Client: What chemical problem does this site on PrsF, a minor fimbrial protein of Escherichia coli, pose?

Consultant: It is a groove with polar backbone edges and a largely hydrophobic floor. A binder has to hydrogen-bond with the edges while fitting side chains between them.

Client: The target sequence is: ADVQINIRGNVYIPPCTINNGQNIVVDFGNINPEHVDNSRGEVTKNISISCPYKSGSLWIKVTGNTMGVGQNNVLATNITHFGIALYQGKGMSTPLTLGNGSGNGYRVTAGLDTARSTFTFTSVPFRNGSGILNGGDFRTTASMSMIYN

The starting nanobody is: QVQLVESGGGLVQPGGSLRLSCAASGFTFSDYRMNWVRQPPGKGLEWVSDISKDGSSTTYADSVEGRFTIIRDNDKKMVYLQMTSLKTEDTAVYYCARGTKGKNYVIFILGPGYEGQGTQVTVSS

Predicted starting complex, target first:
């Protein structure tokens, strides 16, 4: 007797494993609000990545509450007019644009070290405009994922 | 390896209450600030609340202040989020997250299953 077999599946490109599976915490220490000039206090992280599939370009998607300023690379914090600007690589040359919404985010064009299987990014205290920055502690969150595609 | 297990979510009507729990392991719990964060459907992560190492200092996002209370129990290695006066806008997957020993930081959450799976809260009529 014949048996009809219906086969269904989805092609899935697995995302990269970032930072050995541990969330990334960027600590800014104490910050003097009067000294926030969108450059001081940068923190650079070099993190491991493990990508089971490495064809095409590497994409990074960071999602979180955006301040909607700069080059759309600034995370909002609990402090009005104060956020954290993100950059690919060391320094402030290549924005890490927030990828809120759909898709794989943006292509990685700085900070990738293929020989060491690492990615470097930079986080910078950011003040929007000349408004008064209230003192106090700040925190914010974002998701981060990476995939070759 | 850090592990955080969230629970206590569910379906609730507007105005209702829920208490979320987070069981922590794999690190010296009392050395770290702890956080609740949430991800509404189709949106980015939103920081909700933070509690100091000894529980003496708490902070909240403006959208939840007065309605949510973060609590920790260092002996049991637990963090709780007591939510009251829930609104439909509170619908999200809630995650607890380990902070730093300091006060000023960003947490990048790497996706479901990394440090925790989250717990779904749905506020709906």
């Amino acid at each position: 007797a014949d048996v009809q077999i219906n086969i269904r599946g989805n092609v899935y490109i697995p995302p990269c494993t970032i930072n050995n599976g541990q969330n990334i915490v960027v600590d800014f220490g104490n910050i003097n609000p009067e000294h926030v000039d969108n450059s001081r206090g940068e923190v650079t992280k070099n993190i491991s990545i493990s990508c089971p599939y490495k064809s095409g370009s590497l994409w990074i998607k960071v999602t979180g509450n955006t301040m909607g300023v700069g080059q759309n690379n600034v995370l909002a914090t609990n402090i009005t007019h104060f956020g954290i600007a993100l950059y690919q690589g060391k320094g402030m040359s290549t924005p890490l644009t927030l990828g809120n919404g759909s898709g794989n985010g943006y292509r990685v064009t700085a900070g990738l070290d293929t020989a060491r299987s690492t990615f470097t990014f930079t986080s910078v205290p950011f003040r929007n405009g000349s408004g008064i920055l209230n003192g106090g502690d700040f925190r914010t969150t974002a998701s981060m994922s990476m995939i070759y595609n | 390896q850090v592990q955080l297990v969230e629970s206590g979510g569910g379906l609730v009507q507007p105005g209702g209450s829920l208490r979320l729990s987070c069981a922590a392991s794999g690190f010296t719990f009392s050395d770290y600030r702890m956080n609740w964060v949430r991800q509404p459907p189709g949106k980015g992560l939103e920081w909700v609340s933070d509690i100091s190492k000894d529980g003496s200092s708490t902070t909240y996002a403006d959208s939840v202040e007065g309605r949510f209370t973060i609590i920790r129990d260092n002996d049991k290695k637990m963090v709780y989020l007591q939510m009251t006066s829930l609104k439909t806008e509170d619908t999200a997957v809630y995650y607890c997250a380990r902070g730093t020993k300091g006060k000023n930081y960003v947490i990048f959450i790497l996706g479901p299953g990394y440090e925790g799976q989250g717990t779904q809260v749905t506020v709906s009529s």

How do they meet?

Consultant: The nanobody's long third binding loop lies in the groove, with residues 104 to 109 pairing with target backbone along I24 to F28 and F138 to M144. Numbering runs sequentially along each chain, not by an antibody scheme. All structures and binding effects here are computed, and experiments might show otherwise.

Client: The first candidate has R33Y, F108L and I109M. Binder R33 sits near the like-charged target R139, F108 nestles among the groove's hydrophobic residues, and I109 pairs with target A142 and M144. Is this an upgrade?

Consultant: No, the prediction is probably a downgrade, so the start remains the working design. L108 still touches target I24 and F121 but no longer V26, L75, L86, A142 or M144. An underfilled pocket may outweigh any relief of charge repulsion, though no substitution is isolated.

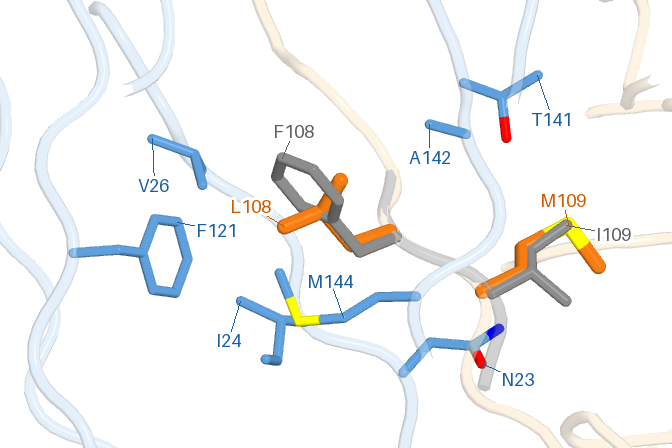
F108L and I109M near target I24, F121 and M144, with old side chains gray, new ones orange and target residues blue. The close-ups each come from a single predicted structure, whose polar contacts are dashed; a bond that most other predictions lack is treated as absent in the text.

Client: Next come K101G, L110I and P112L. Binder K101 and P112 have no steady partners, while L110 lies against target I18, Q22, N23, I24 and M144. Tell me whether this variant gains or loses affinity.

Consultant: It gains predicted affinity and becomes the working design. I110 trades packing against target N23 for G21, and L112 reaches target S143. Better fit may help, as may glycine's backbone freedom, but the credit cannot be divided.

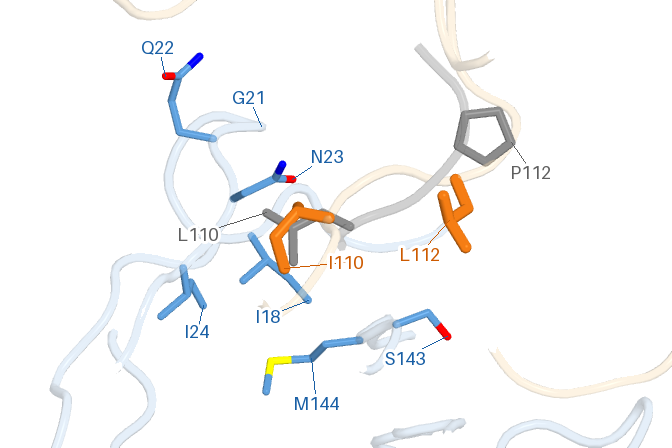
L110I and P112L beside target I18, G21, I24 and S143.

Client: Binder Y105 rests on target V25 and R139, and I110 sits by target I18 and I24. Describe how the Y105I, I110G variant binds compared with the working design.

Consultant: It is modelled to bind about as well, and is not kept. I105 preserves the backbone pairing and touches target V25 and D27, while G110 only grazes the target. New contacts elsewhere, including binder I109 against target N23, may compensate.

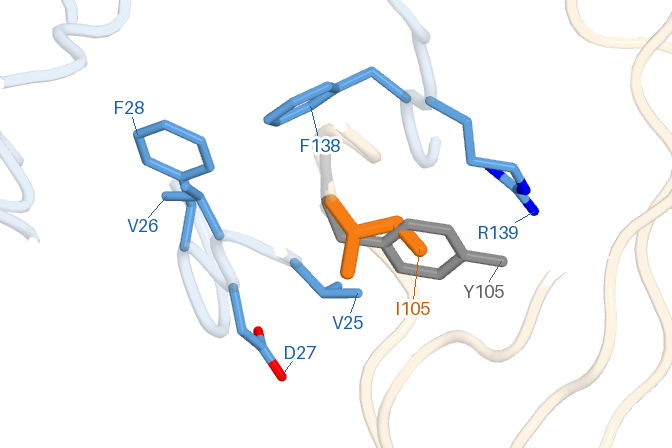
Y105I with target V25, D27 and R139.

Client: Are S57K, K103A and Y105N together an upgrade? Binder S57 has no steady contact, K103 forms a salt bridge with target D137, and Y105 covers target V25 and R139.

Consultant: No, a large predicted downgrade. The binder cannot be placed reliably, so there are no new contacts to interpret. Removing both a salt bridge and an aromatic surface is a plausible cause.

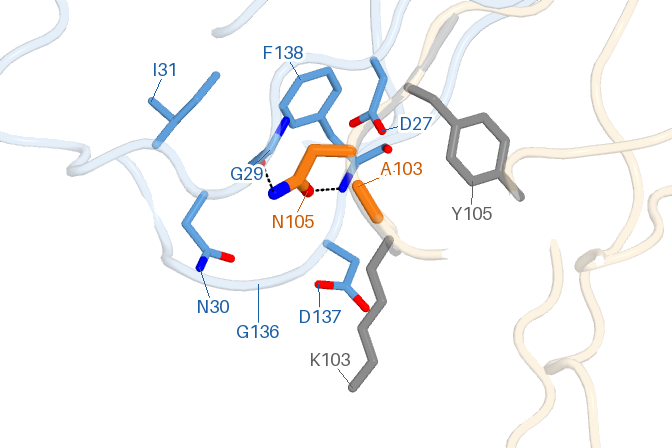
Y105N and K103A with target D27, D137 and F138.

Client: Does affinity rise or fall with N104S and I109M? Binder N104 hydrogen-bonds to the backbone of target F28, G29 and F138, and I109 to that of A142 and M144.

Consultant: Neither; computed affinity is about unchanged, and the working design stays. S104 loses the bond to target G29, but both positions keep their backbone pairing, which may explain the tolerance.

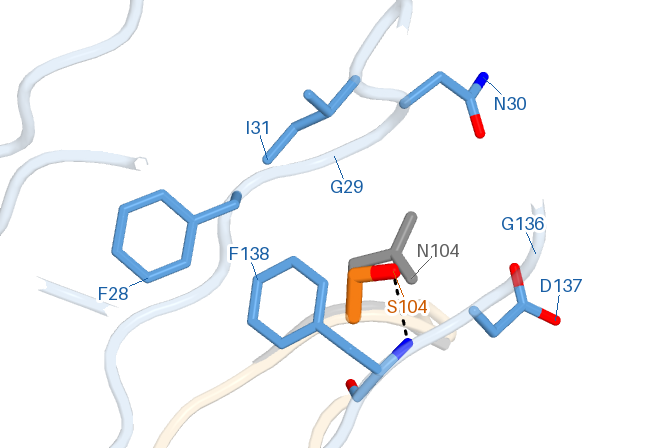
N104S beside target F28, G29 and F138.

Client: How does K103H alone compare? Besides its salt bridge to target D137, the lysine bonds through its backbone to target R139.

Consultant: It is predicted to bind more tightly and is carried forward. H103 keeps that backbone bond and lies against D137, with a hydrogen bond replacing the salt bridge. A less flexible polar side chain may cost less to hold in place.

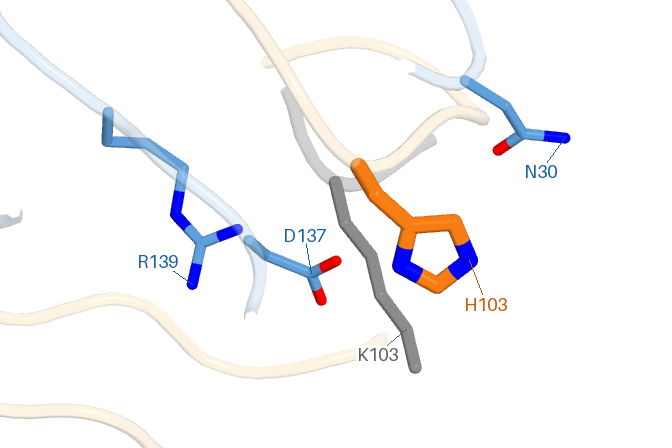
K103H near target N30, D137 and R139.

Client: Is I110K an upgrade? In the working design, the isoleucine touches target I18, N23 and I24.

Consultant: No, it is modelled as a severe downgrade. K110 gives up those contacts and hydrogen-bonds to the backbone of target G21. A charged group probably suits this hydrophobic spot poorly, since burying it means stripping away water.

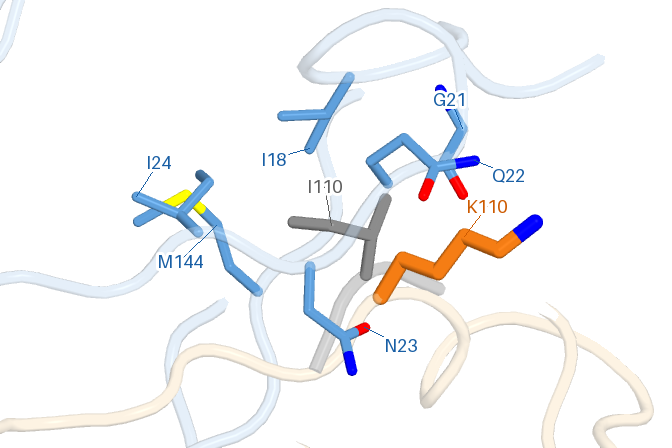
I110K among target I18, G21, N23 and I24.

Client: Tell me whether H103W gains or loses affinity. It replaces the histidine that hydrogen-bonds to target D137.

Consultant: It loses a great deal of predicted affinity. W103 still touches D137 but without that bond, and binder V106 and F108 lose contact with target F28 and L75, respectively. The bulky ring may disturb how the loop sits.

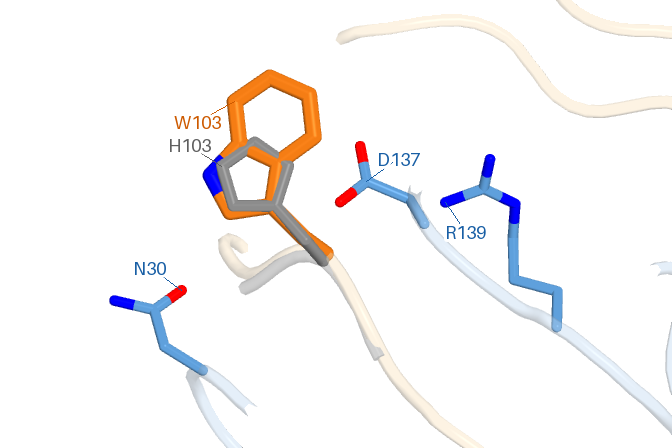
H103W near target N30, D137 and R139.

Client: Binder T100 touches target V25 and hydrogen-bonds to target D27. Describe how T100A binds by comparison.

Consultant: It is expected to bind more weakly than the working design. A100 still touches D27, but the hydrogen bond and the V25 contact are gone. The missing hydroxyl is the likely cost.

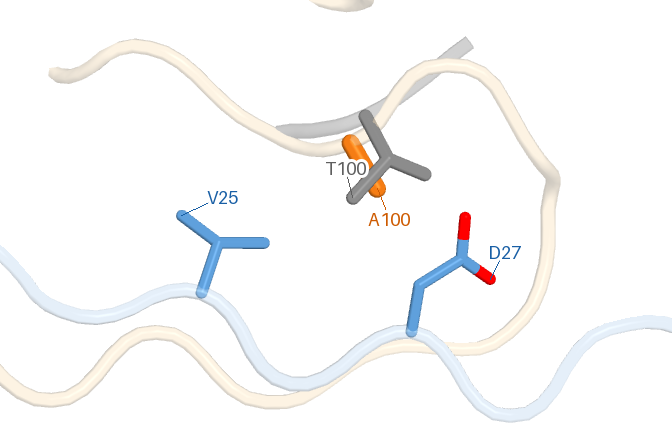
T100A beside target V25 and D27.

Client: Is Y114Q an upgrade? The tyrosine leans on target N20 and G21 and pairs with the latter's backbone.

Consultant: No, more of a predicted sidegrade, and it is not adopted. Q114 has no lasting target contact, which suggests this edge of the interface contributes little.

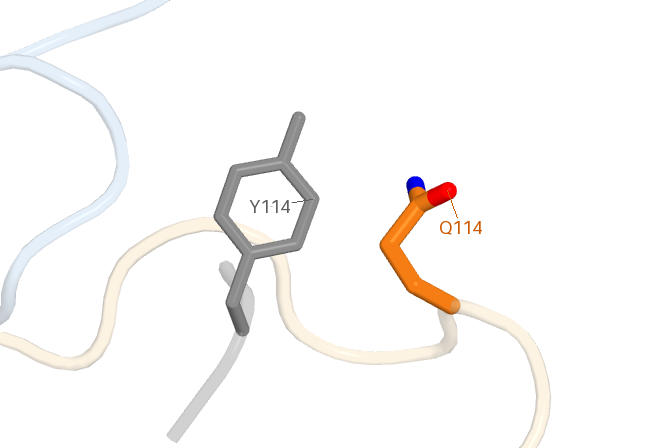
Y114Q, with the old binder laid onto the new pose and no target residue close enough to draw.

Client: Does pairing I109M with I110G gain or lose affinity? Binder I109 bonds to the backbone of target A142 and M144, and I110 touches target I18, N23 and I24.

Consultant: It probably loses affinity in the predictions. M109 keeps its backbone bonds and touches target N23, while G110 hardly meets the target. Lost packing may be responsible, although the earlier candidate with I110G holds level, so any cost seems to depend on context.

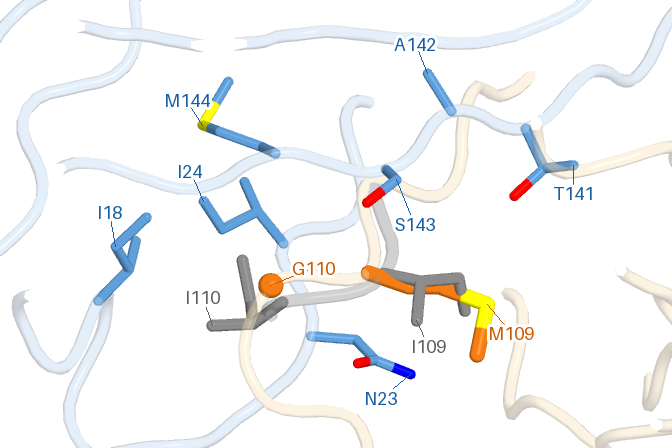
I109M and I110G with target I18, N23, A142 and M144.

Client: How does a candidate with G102K, V106Q and I110W compare? Binder G102 brushes target D27, V106 tucks against target F28, I84 and T140, and I110 meets target I18, N23 and I24.

Consultant: It is predicted to bind far more weakly, with no trustworthy placement. A polar amide facing the groove floor or an oversized ring at 110 could be responsible, and the added lysine cannot be excluded.

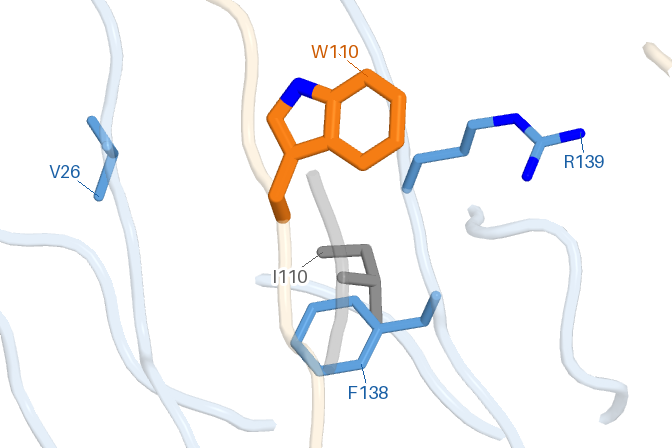
I110W, with the old binder laid onto the new pose, near target V26, F138 and R139.

Client: Is combining R33D, N104Q and Y114N an upgrade? Binder R33 is near target R139, N104 bonds to target F28, G29 and F138, and Y114 touches target N20 and G21.

Consultant: No, a steep computed downgrade. D33 finds no steady partner despite its reversed charge, and N114 touches target P15. The longer Q104 redirects its side-chain bonds to target I31 and G136, which may strain the loop, though the effects cannot be separated.

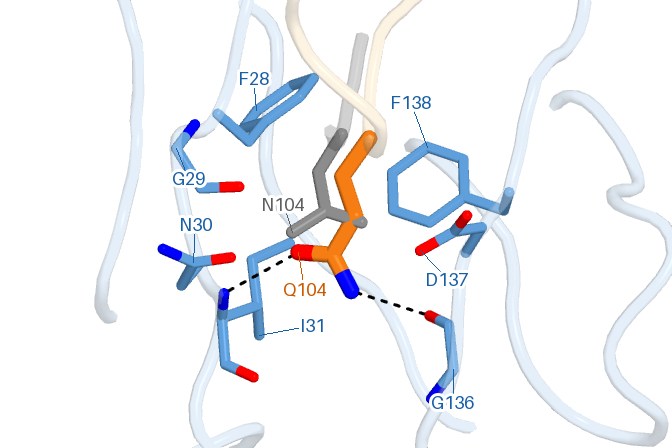
N104Q among target F28, I31, G136 and F138.

Client: Tell me whether T100S with H103K gains or loses affinity. Binder T100 touches target V25 and bonds to target D27, while H103 bonds to target D137.

Consultant: It gains slightly in predicted affinity and becomes the working design. S100 keeps the D27 bond without touching V25, and K103 rests on D137 without histidine's hydrogen bond. Only T100S separates this candidate from the earlier, weaker-ranked working design with K103, so serine appears to help, though the contacts do not explain why.

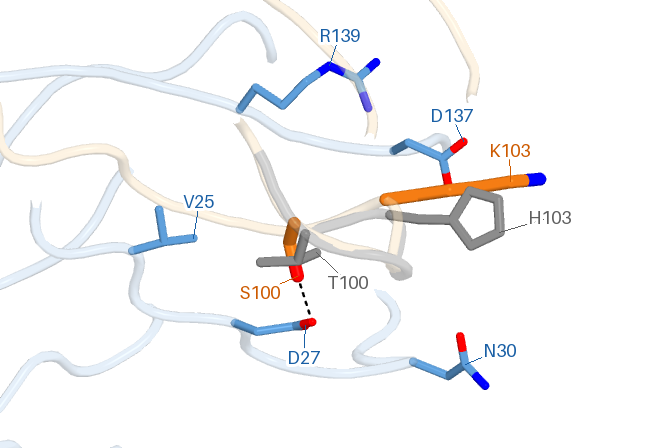
H103K and T100S with target V25, D27, D137 and R139.

Client: Which design is best overall?

Consultant: That one, predicted to bind far better than the start. It carries T100S, K101G, L110I and P112L, and its sequence is: QVQLVESGGGLVQPGGSLRLSCAASGFTFSDYRMNWVRQPPGKGLEWVSDISKDGSSTTYADSVEGRFTIIRDNDKKMVYLQMTSLKTEDTAVYYCARGSGGKNYVIFIIGLGYEGQGTQVTVSS

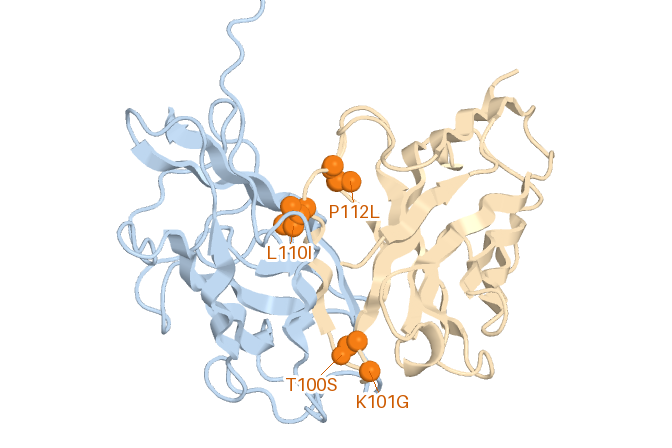
The whole final complex, target pale blue and binder pale orange, with side chains that differ from the start as orange spheres.

Client: What does this target want from a binder?

Consultant: The predictions favor a strand at binder positions 104 to 109 that pairs with both groove edges, with hydrophobic V106 and aromatic F108 facing the floor, although those two are only changed alongside other residues. At 110 they favor an aliphatic side chain such as isoleucine.

Along the rim, they favor a small hydroxyl at 100 for target D27, histidine or lysine at 103 for target D137, and a short polar residue at 104. The side chains at 109 and 114 seem more forgiving. Avoid lysine at 110, tryptophan at 103 and losing the hydroxyl at 100, and be wary of shrinking 108, lengthening 104 or making 106 polar.